The starting design is a 66-residue helical minibinder directed at a Roadblock/LC7 domain-containing protein from Chloroflexota.

Target sequence: MADVYRIEILEARLRELTEIMPSIWETVIVSSDGFVVAAYPPPVMDDLFRDASTSQVAAMAASLMALGDQTLTRLEHGHMRRMLIEGSNGVIVIYPINRSAALAVLVDSHSAKLGLVLHAIARASDTFAKYLPD

Starting design: DALTEHQERMLSAHLSKFVSTGGSPRAYNSFLAVARFVAQSNPKLAEKWEKRFEKEAKRIERRRRR

Folding the sequences together gives this model.
Amino acid sequence: MADVYRIEILEARLRELTEIMPSIWETVIVSSDGFVVAAYPPPVMDDLFRDASTSQVAAMAASLMALGDQTLTRLEHGHMRRMLIEGSNGVIVIYPINRSAALAVLVDSHSAKLGLVLHAIARASDTFAKYLPD
Amino acid sequence: DALTEHQERMLSAHLSKFVSTGGSPRAYNSFLAVARFVAQSNPKLAEKWEKRFEKEAKRIERRRRR
């Protein structure tokens, strides 16, 4: 019961983020073990392609977060604050919320002002932390 | 290495969720997504855990028939 209410709040916050920043195509809150905590657009069972795609984003984001944090720790650069991977057709931002969860954001590279997107993600992350006990 | 250890923890966690939910469709899809992702870089590890997954799925199916 409480977990369902928390997920609905997280999904609403993710929807708000995409409405403020239209260049955002997909958002996923992922656990450190690669579980989907919340996503917008939300996964649905009658769209198996959509559900499988969201789960793959979660697995990729968890692995990238682990590798990034390990790399920074080995270089004595502290903990990962964000990761940005810019491809020719899109950008992936991974933003740790706390020790157990991160926000993965898929961004359109053609229209994005990445500074504004990163700022919006940082503000949204502060609101997500309240609902993701560490 | 640390990446392989993380991949194994993910596979293990997702298999445990599949078992604890009695084989729910979402947990089924979640495990397969992780296994497919891991197979791209570590196919042996993915195969090992897919075999474990098949055993658990058969055990769950057998229990349902009772």
């Amino acid at each position: 019961m409480a977990d369902v209410y928390r997920i609905e709040i997280l999904e609403a916050r993710l929807r708000e983020l995409t409405e403020i920043m239209p260049s955002i195509w997909e958002t996923v809150i992922v656990s450190s073990d690669g579980f989907v905590v919340a996503a917008y657009p939300p996964p649905v069972m009658d769209d198996l392609f959509r559900d499988a795609s969201t789960s793959q984003v979660a697995a990729m984001a968890a692995s990238l977060m682990a590798l990034g944090d390990q790399t920074l720790t080995r270089l004595e650069h502290g903990h990962m604050r964000r990761m940005l991977i810019e491809g020719s057709n899109g950008v992936i931002v991974i933003y740790p919320i706390n020790r157990s969860a991160a926000l993965a954001v898929l961004v359109d590279s053609h229209s994005a002002k990445l500074g504004l997107v990163l700022h919006a993600i940082a503000r949204a992350s502060d609101t997500f932390a309240k609902y993701l006990p560490d | 290495d640390a990446l392989t250890e993380h991949q194994e923890r993910m596979l293990s966690a997702h298999l445990s969720k599949f078992v604890s939910t009695g084989g729910s469709p979402r947990a089924y899809n979640s495990f397969l997504a992780v296994a497919r992702f891991v197979a791209q870089s570590n196919p042996k590890l993915a195969e090992k855990w897919e075999k474990r997954f098949e055993k658990e799925a058969k055990r769950i199916e057998r229990r349902r028939r009772r």

All structures and binding effects described here are computed with a model rather than measured.

Two binder helices form the interface. On helix 1, H6 and H14 hydrogen-bond to the backbone of target loop residues S32 and D33, respectively, while M10, A13 and K17 lie along target D33 and F35. On helix 2, R26 and N29 make polar contacts with target D51, A33 rests against target S55, and F37 covers target A59, M60 and S63. Below, residues belong to the binder unless marked as the target's.

## M10W+P25R

M10 lies against target D33, and P25, on helix 2, grazes target M45. Predicted binding is sharply reduced, and the binder cannot be placed reliably. Tryptophan may be too bulky beside the target loop, although arginine could also contribute.

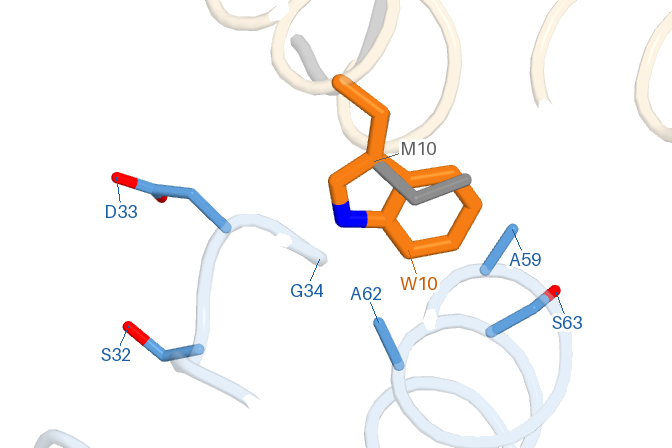
M10W near target D33, A59 and A62, with the old side chain gray, the new one orange and target residues blue. These views use one predicted model apiece and draw its polar contacts as dashes; the text counts only contacts that most of the models share.

## V34S+F37R

V34 brushes target A59, beside the patch covered by F37. The variant scores far below the parent and has no dependable binding mode. Placing two polar groups, one charged, against a largely nonpolar surface is the likely cost.

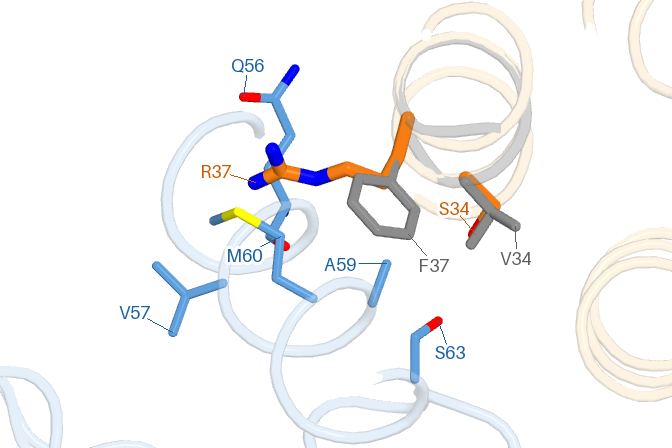
V34S+F37R laid onto the parent's pose, near target A59, M60 and S63.

## A2L+M10L

A2 only just reaches target Q70, while M10 contacts target D33. This pair comes out behind in the prediction. L2 packs against target Q70, L10 retains the contact of M10, and H6 gains hydrogen bonds to target S63, so the contacts do not explain the loss.

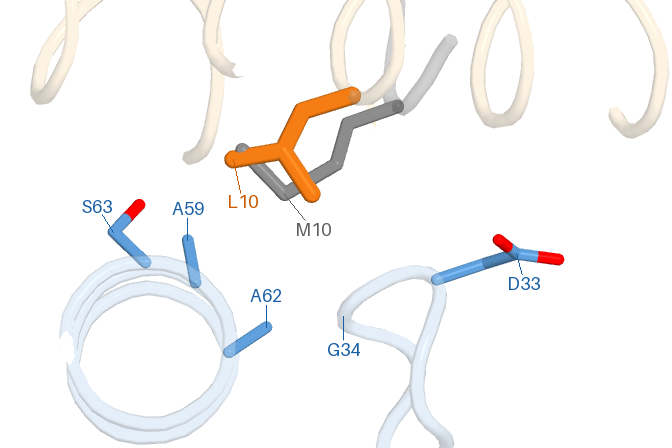
M10L beside target D33, A59 and A62.

## A2V+F37W

A2 sits at the edge of target Q70, and F37 lies over target A59, M60 and S63. Predicted binding is improved, and the variant becomes the parent. V2 makes fuller contact with target Q70, while W37 keeps the aromatic packing and hydrogen-bonds to target S63. An indole plausibly suits a nonpolar patch bordered by a hydroxyl, but the two mutations are not separated here.

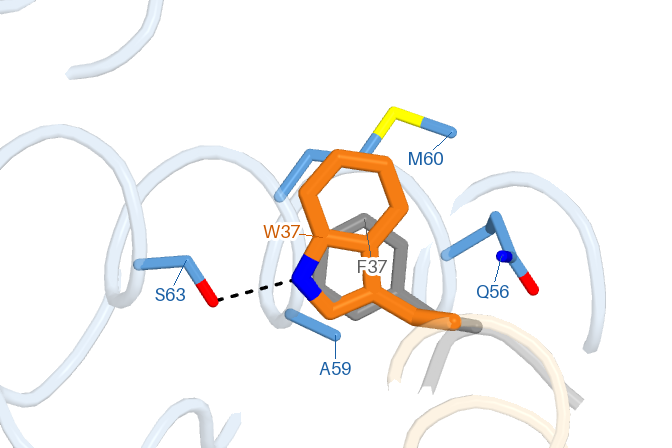
F37W with target A59, M60 and S63.

## H6K

In the new parent, H6 touches target A62 and A66 and hydrogen-bonds to the backbone of the former. The lysine variant is a poorer predicted binder. K6 keeps the packing but bonds to the backbone of target S32 instead, an exchange that does not clearly account for the result.

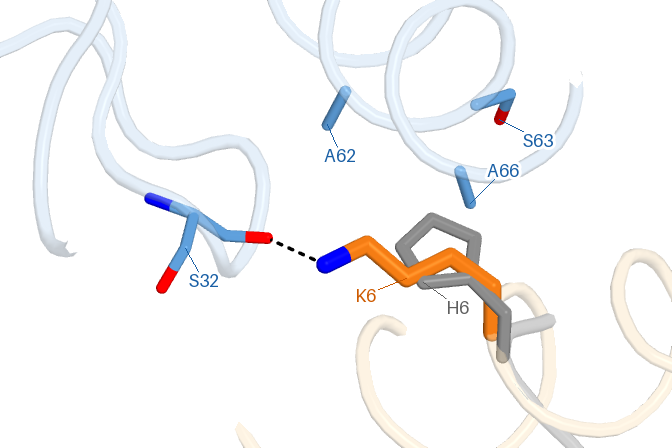
H6K among target S32, A62 and A66.

## Q7H

Q7, on helix 1, makes no consistent contact with the target. The mutation is predicted to stabilize the complex and is carried forward. H7 forms a hydrogen bond to target S63, perhaps because its ring holds a polar group in place better than flexible glutamine does.

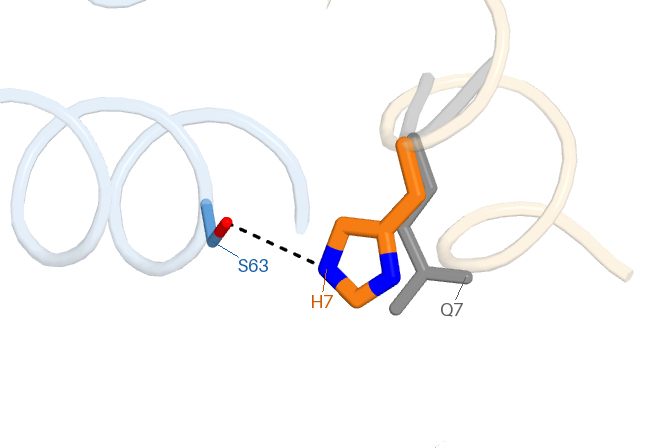
Q7H beside target S63.

## M10F+R36Y

M10 rests on target D33, and R36, on helix 2, skims target Q56. The variant falls far behind in the prediction, with no reliable placement on the target. As with tryptophan, a rigid ring at position 10 may crowd the interface.

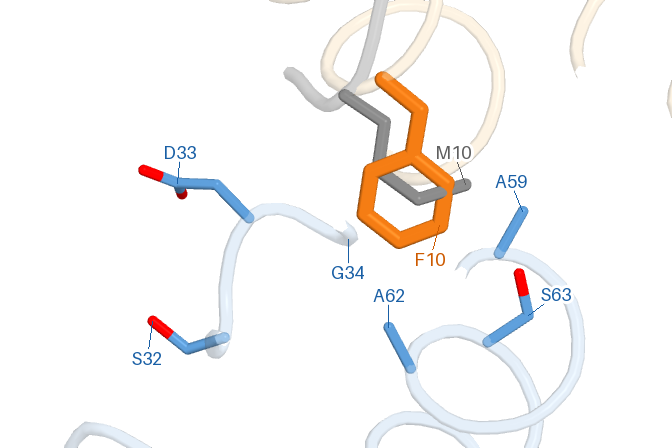
M10F near target D33, A59 and A62.

## V2A+P25A

V2 contacts target Q70, and P25 lightly touches target M45. Predicted binding is essentially unchanged, and the parent is retained. Both alanines keep those contacts; M10 gains target A62 and A33 gains target Q56, while W37 loses target A59. The tolerance for alanine at position 2 suggests that F37W supplies most of the A2V+F37W gain.

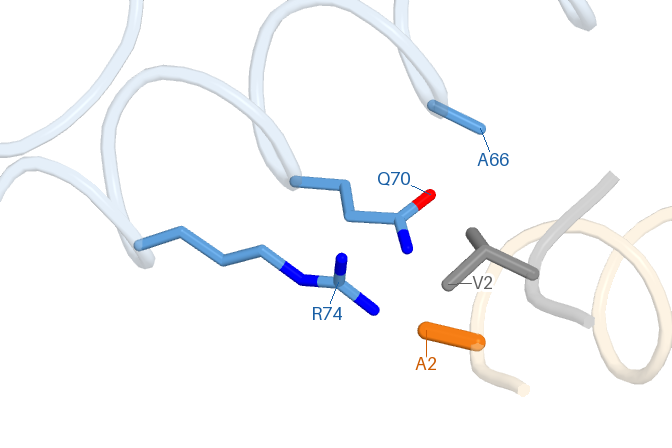
V2A with target A66, Q70 and R74.

## V2L+R26A

V2 sits against target Q70, while R26 touches target M45 and forms a salt bridge with target D51. The variant scores below the parent. L2 still meets target Q70, but A26 has no stable contact. The missing charge pair is a likely cause, though leucine at position 2 also appears in an earlier poorer variant.

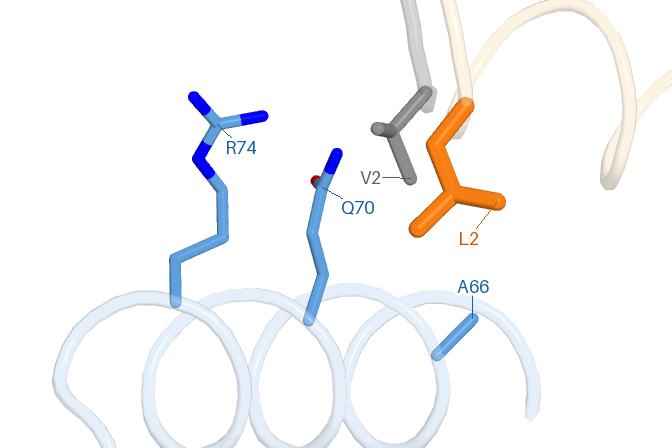
V2L near target A66, Q70 and R74.

## S30T+A33L

S30 grazes target F35 and S55, and A33 packs against that same serine. Together, the mutations are predicted to destabilize the complex. L33 contacts target A52 and Q56 instead. Despite new contacts elsewhere, the hydrogen bonds from N29 to target D51 and from H6 to target S32 disappear, suggesting that the added bulk shifts the binder.

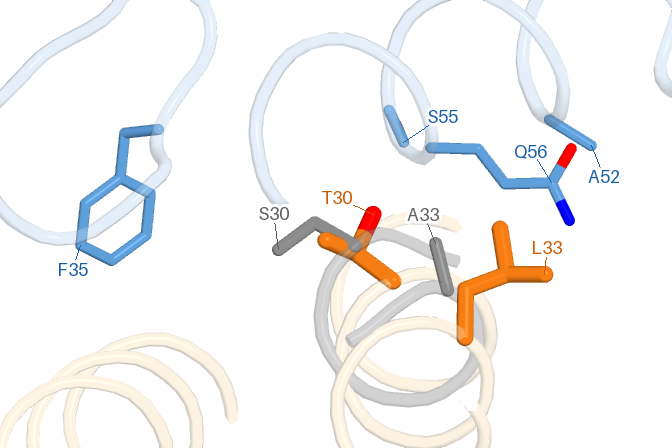
S30T+A33L with target F35, A52, S55 and Q56.

## A13K+K17Q

A13 and K17 both lie against target F35, and A13 also meets target D33. The variant scores about level with the parent and is not kept. The packing persists, and K13 and R9 form salt bridges with target D33. The cost of desolvating these charges may cancel their attraction.

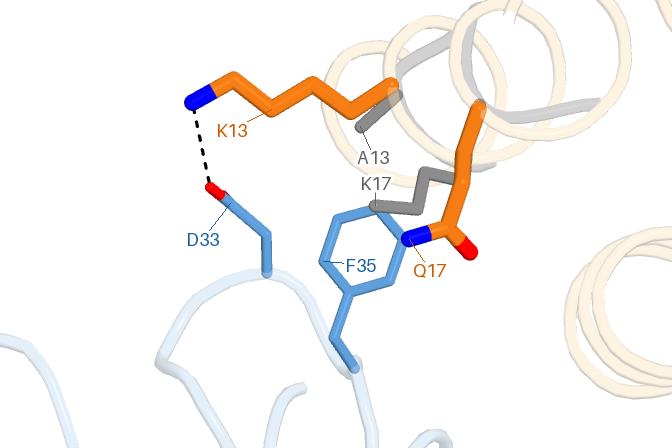
A13K+K17Q beside target D33 and F35.

## L3N+P25S

L3 packs against target L67, while P25 makes marginal contact with target M45. Predicted binding is reduced. N3 only brushes target Q70, and S25 has no lasting contact. Loss of the hydrophobic leucine pair is the likelier reason, given the earlier tolerance for alanine at position 25.

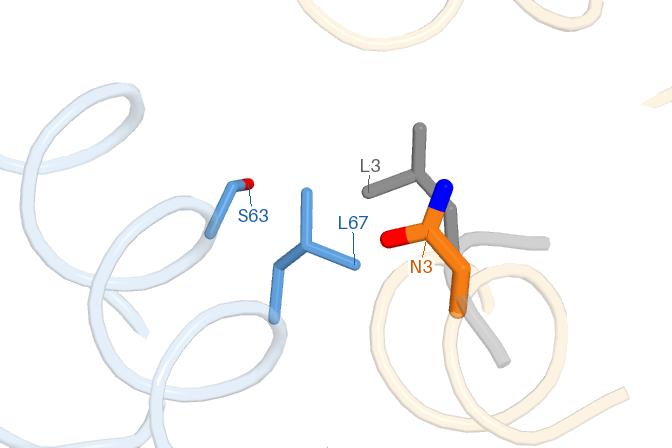
L3N with target S63 and L67.

## S30N+R36E

S30 lightly contacts target F35 and S55, as R36 does target Q56. The result is a poorer predicted binder. N30 and E36 hydrogen-bond to target S55 and Q56, respectively, but N29 loses target D51 and H6 trades its backbone bond from target S32 to A62. The new bonds may come at the expense of the existing fit.

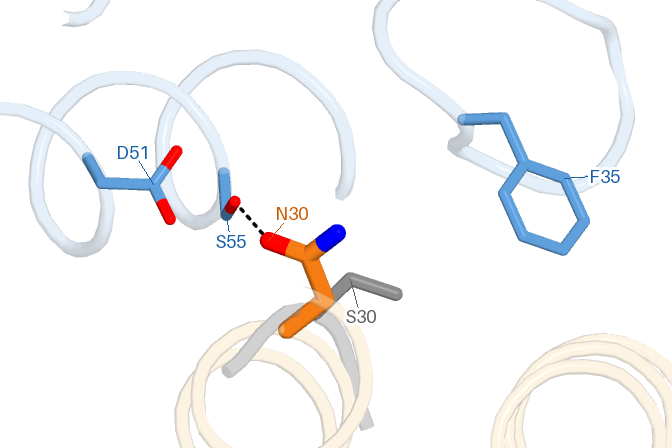
S30N near target F35, D51 and S55.

## V2T+M10Q

The replaced residues, V2 and M10, touch target Q70 and D33, respectively. Predicted binding drops steeply, and the modelled placement becomes uncertain. Glutamine is close to methionine in size, so its polarity is a plausible problem, although threonine may share the blame.

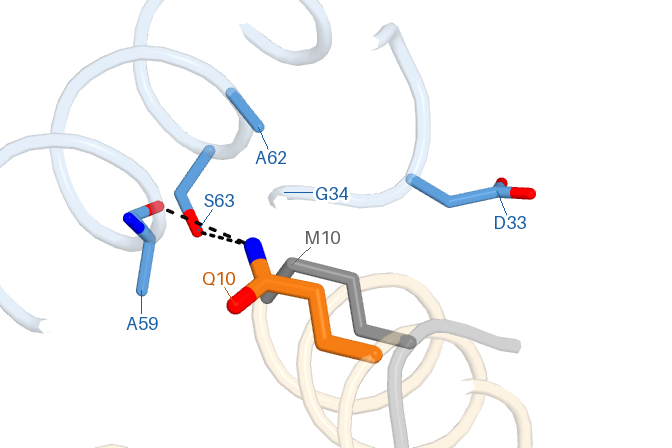
M10Q among target D33, A59 and A62.

## A33L

A33, which rests on target S55, is now mutated alone. The variant scores far below the parent. L33 meets target A52 instead, and the bonds from N29 to target D51 and from H6 to target S32 are again lost. Leucine alone thus produces this disruption, probably because the helices approach too closely to accommodate it.

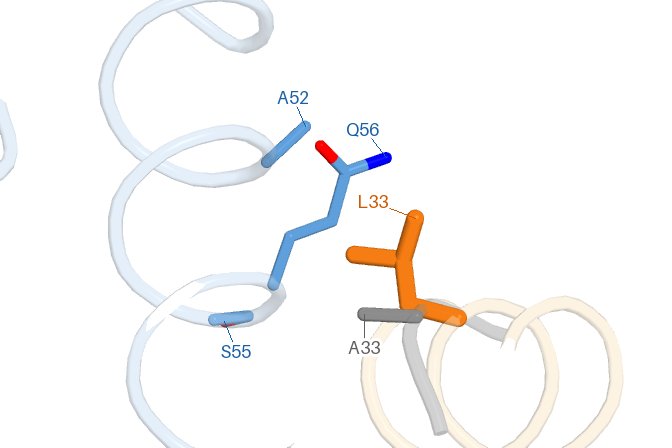
A33L with target A52, S55 and Q56.

## H6K+K58R

H6 here bonds to the backbone of target S32 and touches target A62 and A66; K58, on helix 3, has no regular target contact. The variant comes out ahead in the prediction and becomes the parent. K6 preserves the histidine's contacts, and R58 remains off the interface. L3 gains packing against target S63, and M10 against target A59 and A62, suggesting a closer fit of helix 1. Since H6K alone is unfavorable in the earlier parent, the gain may depend on H7, R58 or both.

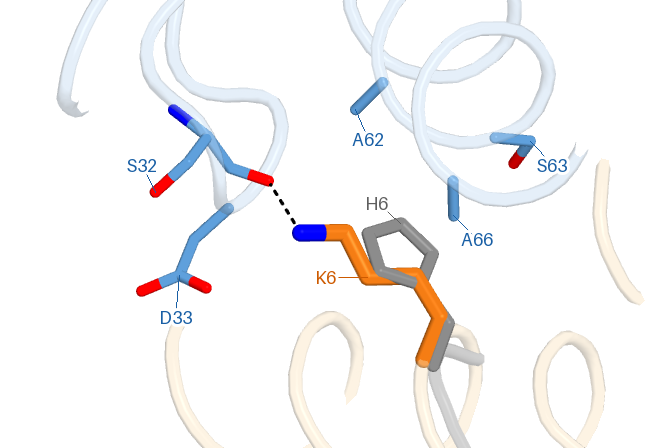
H6K near target S32, D33, A62 and A66.

## H14Y

H14 hydrogen-bonds to the backbone of target D33 and lies against target F35. Tyrosine is predicted to destabilize the complex severely, leaving no well-defined binding mode. Its longer side chain probably cannot reproduce the histidine's bond in the available space.

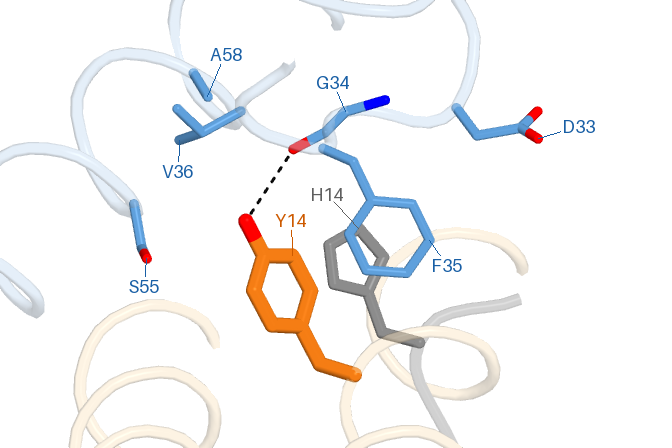
H14Y beside target D33, G34 and F35.

## R36Y

R36 makes only glancing contact with target Q56. Predicted binding stays about the same, so the parent stands. Y36 packs against target Q56 without evident benefit. This tolerance points to M10F as the main liability in M10F+R36Y, although the parents differ.

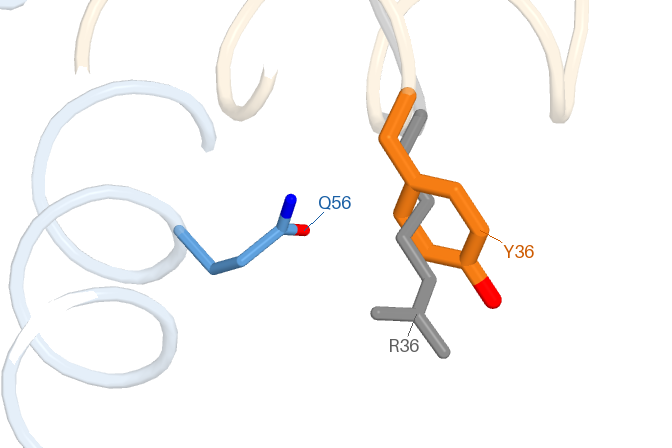
R36Y with target Q56.

## The final design and the target's preferences

The best design carries A2V+H6K+Q7H+F37W+K58R. It is a far better predicted binder than the starting design, and its interface is modelled with confidence.

Final design: DVLTEKHERMLSAHLSKFVSTGGSPRAYNSFLAVARWVAQSNPKLAEKWEKRFEKEARRIERRRRR

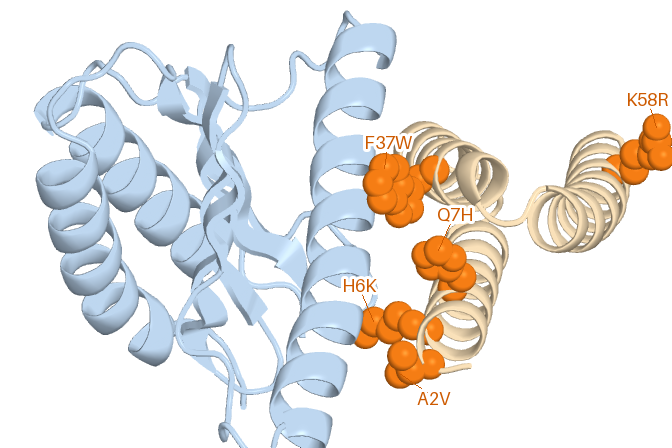
The final complex, with the target pale blue, the binder pale orange and side chains that differ from the start as orange spheres.

On helix 1, the predictions favor a hydrophobic L3 against target L67, a hydrogen-bonding H7 at target S63, and H14 at the backbone of target D33, with positions 13 and 17 covering target F35. Flexible, nonpolar methionine appears best at position 10: every variant replacing it falls behind, although each carries a second mutation. Lysine at position 6 reaches the backbone of target S32 but is favored only in the design that also has H7 and R58.

On helix 2, they favor a positive R26 opposite target D51, a small residue at position 33 against target S55, and an aromatic at position 37 over target A59 and M60, preferably tryptophan, which also bonds to target S63. Positions 2 and 36 allow some variation. The predictions argue against bulk at position 33, tyrosine at 14, rings at 10, and polar replacements at 3, 10 or 37. Extra salt bridges to target D33 or hydrogen bonds to target S55 and Q56 bring no predicted gain in the variants that form them.